# Shaping a nanobody against an AlpA family regulator

The target is an AlpA family phage regulatory protein from Colwelliaceae, possibly a single domain of it. The site combines helical surface with a stretch of loop and strand.

Target sequence: MNTYQVKQQPRILRRPEVLELTGWSKSTLYNRIEAQHFIKPISLGLRSIGFVSSEVNAVLNAMIQEKSPEQIKQLVQELINQRTKAA

Starting nanobody: ELQLVESGGGLVQAGGSLTVSCAASGRTSFIHFMGWSRQAPGKERELVAGINSLGRTRYADSVKGRFTISRDNAKNTLYLQMNSLKPEDTAMYYCAADLFGDGSDDDADGFDYWGQGTQVTVSG

This is the structural model for those sequences.
């Protein structure tokens, strides 16, 4: 992890922001989440969903480091597992 | 890909009742919000009812007290019970769903997936 990461509180990204950051279409984002090649969102309300910024960044960094699809899947599974431990 | 198939539409007399249903198949994981949108000829599409994966619901003012939405997550099926039907309820009723959408609670057009619709006609 980069030494100047300073986030100490969760920050939520909405779908349009994630699409802008990645350059992906809605279909691409969905396909990657289904394959566990990207992190799934959380519910924010009745219809609203969002993505946890630190989790998005972790997956993006793994892609920048050219991690294999299996390594990214393992990362995604660990990120989801950590959600239940944060309580 | 998510597929939505409506059923249960038909002709009903004013004051009557009808239940429409929507079966979801295919990519049913991550369905957060489902709803019923309707459109009559010459009118704008209206989101009449919605329900999320936690069971929270919202209804259009035009149908409050007459319509009840429900969802069976185990069967991936959405229902709309329509009571005290009026001629003004005549429309094509579309099942719609968000998987990873960021739509507004009252946005009739912002759904990721749509069914083909089922016609409800209220006579009298």
């Amino acid at each position: 992890m980069n030494t100047y990461q300073v986030k100490q509180q969760p920050r939520i990204l909405r779908r349009p922001e994630v699409l802008e950051l990645t350059g992906w279409s809605k279909s691409t984002l969905y396909n990657r989440i289904e394959a566990q090649h990207f992190i799934k969102p959380i519910s924010l309300g009745l219809r609203s969903i969002g993505f946890v910024s630190s989790e998005v960044n972790a997956v993006l960094n793994a892609m920048i480091q050219e991690k294999s699809p299996e390594q990214i899947k393992q990362l995604v599974q660990e990120l989801i597992n950590q959600r239940t431990k944060a309580a | 890909e998510l597929q939505l198939v409506e059923s249960g539409g038909g002709l009903v007399q004013a004051g009557g009742s009808l239940t429409v249903s929507c079966a979801a198949s295919g990519r049913t994981s991550f369905i957060h919000f489902m709803g019923w949108s309707r459109q009559a000829p010459g009118k704008e599409r209206e989101l009449v009812a919605g329900i999320n994966s936690l069971g929270r619901t919202r209804y259009a003012d035009s149908v409050k007290g007459r319509f009840t939405i429900s969802r069976d997550n185990a069967k991936n099926t959405l229902y709309l019970q329509m009571n005290s039907l009026k001629p003004e309820d005549t429309a094509m009723y579309y099942c719609a769903a968000d998987l990873f959408g960021d739509g507004s609670d009252d946005d009739a057009d912002g759904f990721d997936y749509w069914g083909q619709g089922t016609q409800v006609t209220v006579s009298g």

Numbering is sequential along each chain, with no antibody scheme. No experiment stands behind what follows: structures and binding outcomes alike are predictions.

At the start, all three of the binder's CDR loops gather around target Leu46 and Arg47. CDR1 and CDR3 also meet the helix carrying target Tyr30 and Ile33, and CDR3 reaches target Arg15.

## 1. D98G+D107N+D112G

If the binder takes on D98G+D107N+D112G, its engagement with the target will likely be impaired. In CDR3, Asp98 forms a salt bridge with target Arg47, the Asp107 backbone hydrogen-bonds to the same residue, and Asp112 grazes target Arg15. The variant has no reliable pose. Removing three negative charges beside two arginines plausibly hurts, but no single substitution can be blamed.

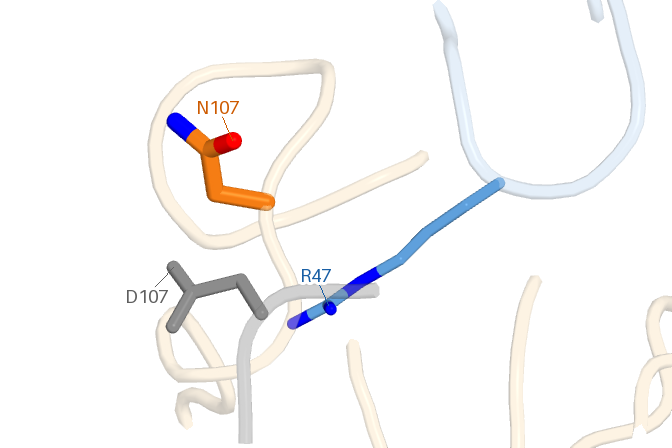
D107N laid onto the earlier pose beside target Arg47, with the old side chain gray, the new one orange and the target blue. Each close-up shows one of several predicted models, with close polar atoms joined by dashes; some don't hold up in repeat predictions, and the text doesn't count them.

## 2. R27N+F111Y

With R27N+F111Y, binding is expected to decrease relative to the current lead, still the starting design. Arg27 in CDR1 hydrogen-bonds to target Asn31, while Phe111 in CDR3 lies against target Arg47. Asparagine has less reach and tyrosine adds a hydroxyl to accommodate, but without a dependable pose either explanation is conjecture.

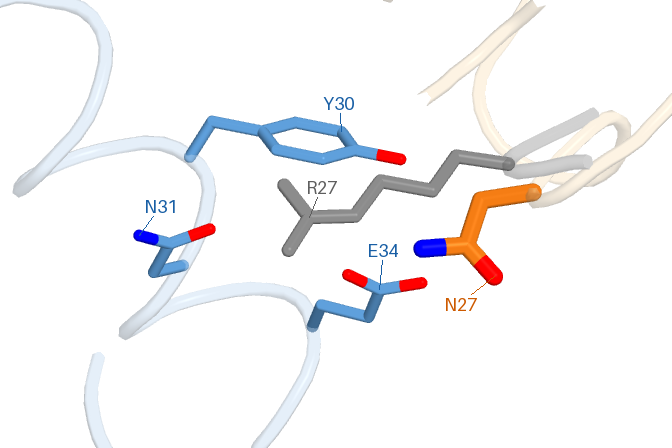
R27N laid onto the earlier pose, near target Tyr30, Asn31 and Glu34.

## 3. D102L+Y113V

Here's my read on D102L+Y113V: probably no real difference in predicted affinity. In CDR3, Asp102 rests on target Arg15 and Pro16 and pairs with the arginine's charge. Leucine gives up that salt bridge and sits against target Arg14 and Pro16, while binder Asp98 gains packing on target Arg47, perhaps in compensation. Neither residue at binder position 113 makes steady contact. The current lead stays.

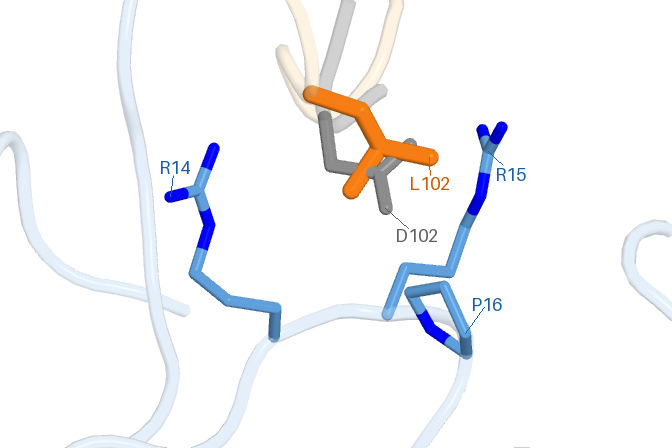
D102L beside target Arg14, Arg15 and Pro16.

## 4. R58L

If the binder takes on R58L, its predicted engagement is preserved. Arginine and leucine at this CDR2 position both lean on target Leu46, suggesting that the contact needs nonpolar surface more than charge. Binder His32 gains a hydrogen bond to the target Arg47 backbone without evident benefit, and the substitution is not kept.

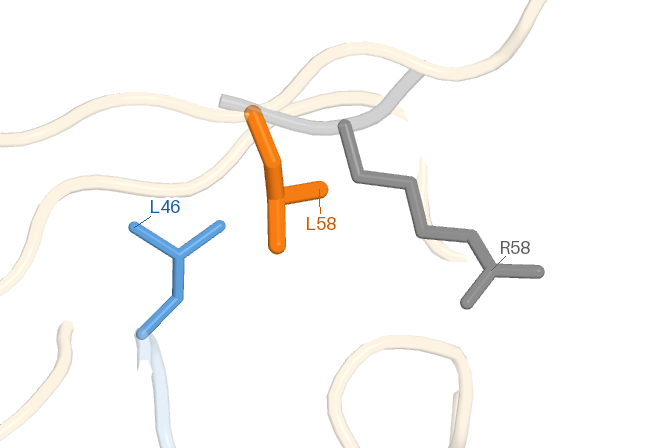
R58L beside target Leu46.

## 5. F33D+F100P

Once F33D+F100P is introduced, binding is expected to fall below the current lead's. Phe33 in CDR1 covers target Leu46 and Arg47. Phe100 in CDR3 contacts target Tyr30, Ile33 and Pro41, with a backbone hydrogen bond to target Arg15. The variant cannot be placed confidently. Losing both rings probably costs packing, and proline may also distort the loop.

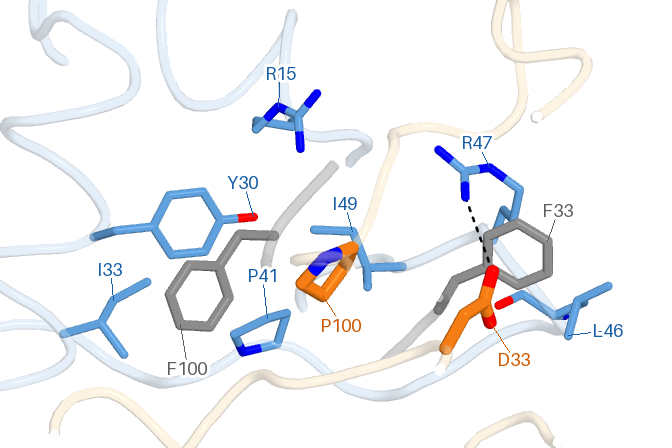
F33D+F100P among target Arg15, Tyr30, Ile33, Pro41, Leu46 and Arg47.

## 6. H32F+L99V

My read on H32F+L99V is that predicted affinity hardly moves. His32 in CDR1 touches target Arg47 and Ile49 and hydrogen-bonds to the Leu46 backbone. Phenylalanine loses that bond but extends its packing to target Ser43, Leu46 and Ser48, possibly an even trade. In CDR3, Val99 meets target Tyr30 as leucine does, and elsewhere binder Ser29 picks up target Glu34. Neither substitution is retained.

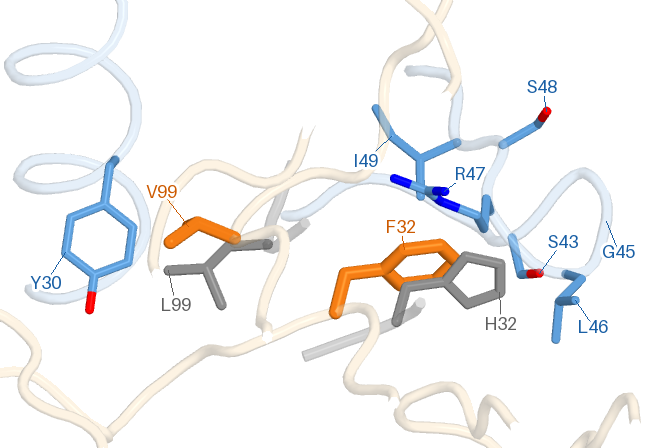
H32F+L99V with target Tyr30, Ser43 and Gly45 through Ile49.

## 7. H32Y+R58Y+F100L

If the binder takes on H32Y+R58Y+F100L, its engagement is predicted to be enhanced. Binder Tyr32 lies against target Ser43, Leu46, Arg47 and Ile49, and hydrogen-bonds to Ser43 and the Gly45 backbone. It thus combines broad packing like phenylalanine's with polar bonding like histidine's.

Binder Tyr58 keeps the contact with target Leu46. Leu100 exchanges the old ring's contacts for packing on target Arg15, Leu29 and Ile49, while binder Phe30 gains target Pro41 and a backbone hydrogen bond to target Tyr30. Tyr32 is an attractive explanation, but its effect is not isolated. All three substitutions carry forward in the current lead.

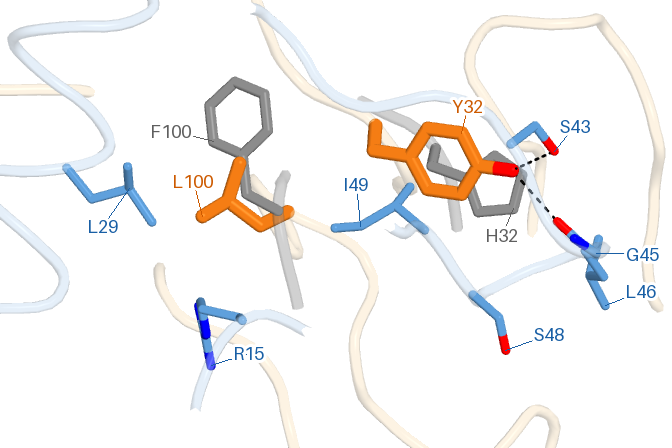
H32Y+F100L among target Arg15, Leu29, Ser43, Gly45, Leu46 and Ile49.

## 8. R27F+T57K+G101D

With R27F+T57K+G101D, binding is expected to decrease sharply. In the current lead, binder Arg27 rests on target Tyr30 and Glu34 and hydrogen-bonds to Asn31, a bond that a phenyl ring cannot make. Thr57 in CDR2 only brushes target Leu46, and Gly101 in CDR3 pairs backbone to backbone with target Ile49. No reliable pose emerges. I suspect the lost polar contact, or crowding where the glycine sits.

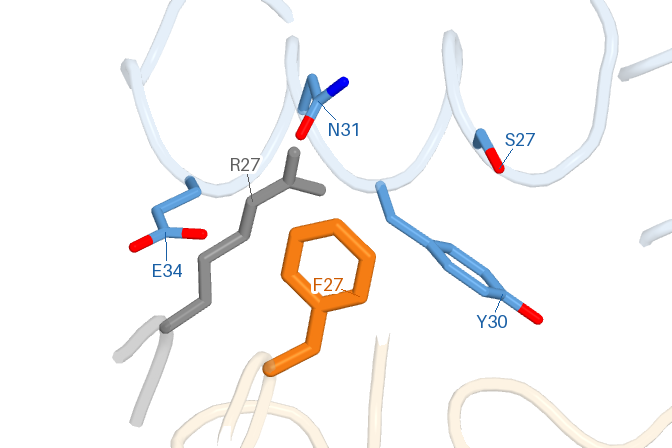
R27F near target Ser27, Tyr30, Asn31 and Glu34.

## 9. D98Y

Here's my read on D98Y: a large predicted loss in affinity. This lone substitution removes the binder carboxylate that pairs with target Arg47, and the complex no longer models convincingly. The salt bridge appears important, although tyrosine's bulk may add to the damage.

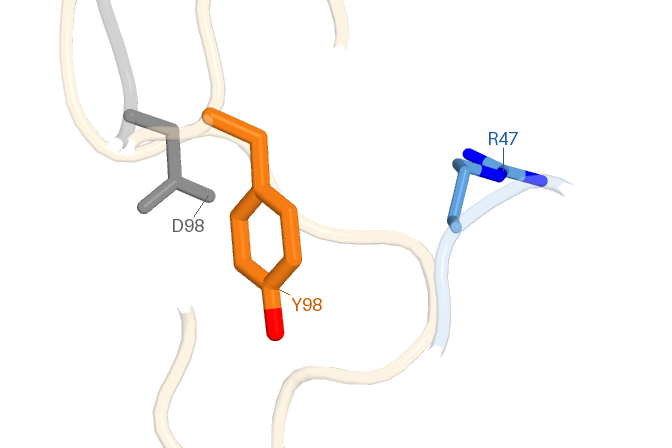
D98Y beside target Arg47.

## 10. F30S+Y32H+G101L

If the binder takes on F30S+Y32H+G101L, its predicted engagement is severely impaired. In CDR1, it loses the Phe30 ring that contacts target Tyr30 and Pro41, and the tyrosine that bonds to target Ser43 and Gly45. Leucine also adds bulk where binder Gly101 approaches the target Ile49 backbone. Any of these could contribute, and there is no trustworthy pose to consult.

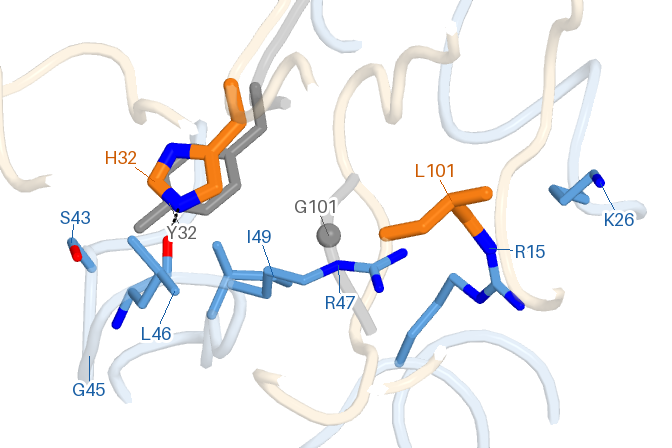
Y32H+G101L among target Arg15, Lys26, Ser43, Gly45 and Ile49.

## 11. I31V+F33W+N52S

Once I31V+F33W+N52S is introduced, binding is expected to drop far below the current lead's. Ile31 in CDR1 scarcely reaches target Tyr30, but Phe33 sits on target Leu46 and Arg47, and Asn52 in CDR2 hydrogen-bonds to the Leu46 backbone. The variant's placement is uncertain. Tryptophan may be too large for this spot, or serine too short to keep the bond.

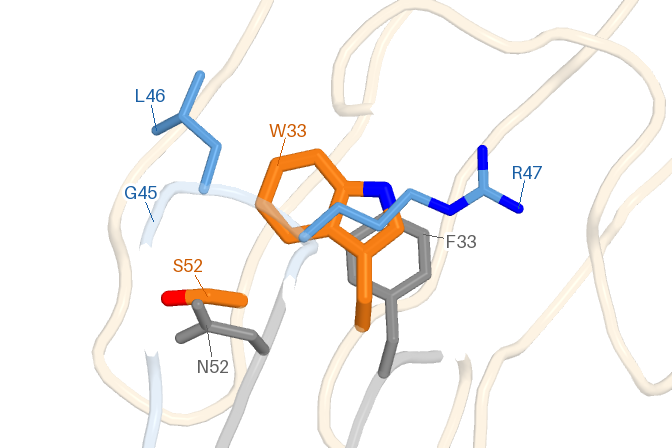
F33W+N52S around target Gly45, Leu46 and Arg47.

## 12. L54V+L100I

My read on L54V+L100I is a probable loss in predicted affinity. In CDR2, Leu54 touches target Ser43, whereas the shorter valine finds no steady partner. Binder Ile100 keeps target Ile49 but shifts its packing from Arg15 and Leu29 to Tyr30 and Ile33.

New hydrogen bonds appear, from its backbone to target Arg15 and Tyr30 and from binder Asn52 to target Gly45. However, binder Gly101 loses its bond to target Ile49, and Asp102 its salt bridge to target Arg15. Isoleucine branches nearer the backbone and may reseat CDR3, though the valine could also be responsible.

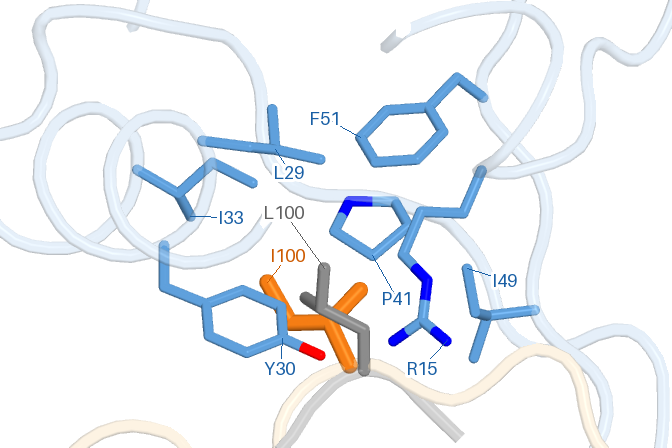
L100I among target Arg15, Leu29, Tyr30, Ile33 and Ile49.

## 13. D98W

If the binder takes on D98W, its modelled engagement is impaired. Tryptophan lies against target Arg47 but cannot form the salt bridge. CDR1 also changes: Ser29 loses a hydrogen bond to target Glu34, and Phe30 trades target Pro41 and its backbone bond to Tyr30 for packing on Glu34. The penalty is milder than tyrosine's, perhaps because the indole recovers some interaction, but neither ring matches aspartate.

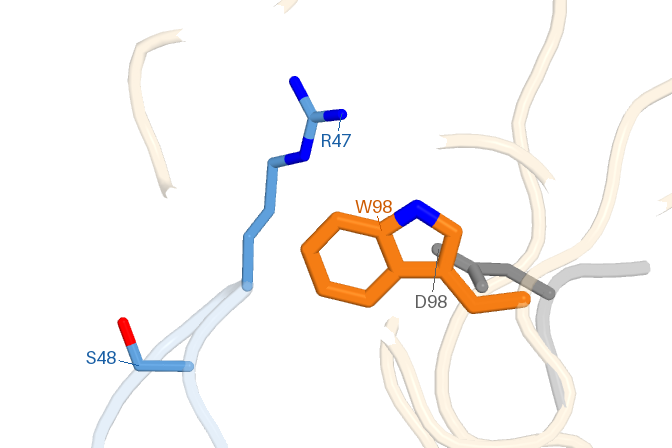
D98W beside target Arg47 and Ser48.

## 14. R56G+D105N

With R56G+D105N, binding is expected to increase relative to the current lead. Arg56 in CDR2 and Asp105 in CDR3 both rest on target Leu46. Asparagine keeps that contact, while glycine nearly abandons it. Binder Asp98 gains packing on target Arg47, but Tyr58 leaves target Leu46 and Gly101 loses its bond to target Ile49.

These contacts do not explain the gain, though two fewer charges around a hydrophobic leucine may help. Both substitutions carry forward.

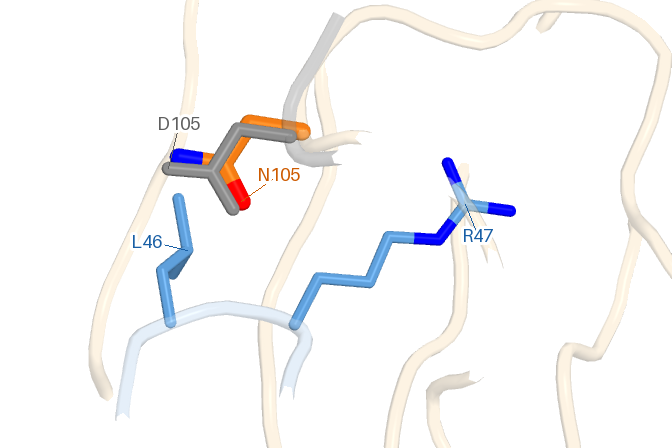
D105N beside target Leu46 and Arg47.

## 15. F30S

Here's my read on F30S: a steep loss in predicted affinity. Serine still touches target Tyr30, but loses Phe30's backbone hydrogen bond to it and the contact with target Pro41. Binder Gly101 regains its bond to target Ile49 and Asp112 forms a salt bridge with target Arg15, yet these do not compensate. With the substitution isolated, I infer that the ring helps anchor CDR1.

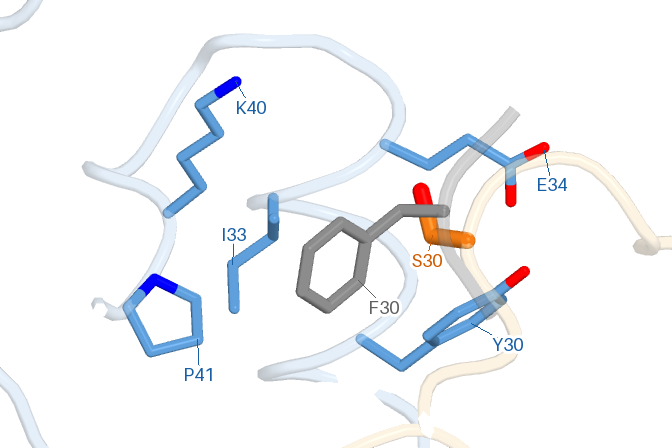
F30S among target Tyr30, Ile33, Glu34, Lys40 and Pro41.

## 16. L99P

If the binder takes on L99P, its engagement is predicted to be enhanced. Proline keeps leucine's contact with target Tyr30. Binder Asp102 gains a salt bridge to target Arg14 and Tyr113 reaches target Tyr30, while Asp98 and Leu100 lose packing on target Arg47 and Ile49, respectively. Since leucine, valine and proline all touch Tyr30, the benefit may come from proline constraining the shape of CDR3. The substitution is kept.

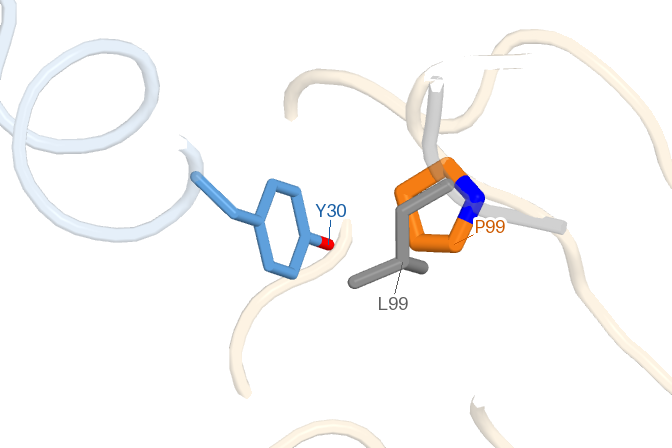
L99P beside target Tyr30.

## What this target wants from a binder

The best design carries H32Y+R56G+R58Y+L99P+F100L+D105N. It has a confidently modelled interface and is predicted to bind far better than the start.

Final sequence: ELQLVESGGGLVQAGGSLTVSCAASGRTSFIYFMGWSRQAPGKERELVAGINSLGGTYYADSVKGRFTISRDNAKNTLYLQMNSLKPEDTAMYYCAADPLGDGSNDDADGFDYWGQGTQVTVSG

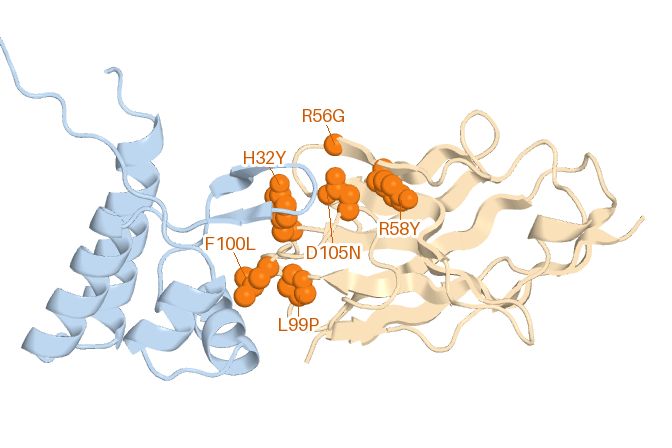
The final complex, with the target pale blue, the binder pale orange and side chains that differ from the start as orange spheres.

The predictions favor a binder that surrounds target Leu46 and Arg47 while holding the Tyr30 helix. Single substitutions give the clearest guidance: aspartate at binder position 98 to pair with target Arg47, phenylalanine at 30 to reach target Pro41, and proline at 99 against target Tyr30.

Combined substitutions more tentatively favor binder Tyr32 for packing plus hydrogen bonding, Leu100 against target Arg15 and Leu29, and neutral residues at 56 and 105. They also support retaining binder Arg27, Phe33, Asn52 and Gly101, whereas position 58 appears tolerant.

The predictions argue against an aromatic ring at binder position 98 or serine at 30 and, less certainly, against adding a side chain at 101 or removing the acids at 98, 107 and 112 together.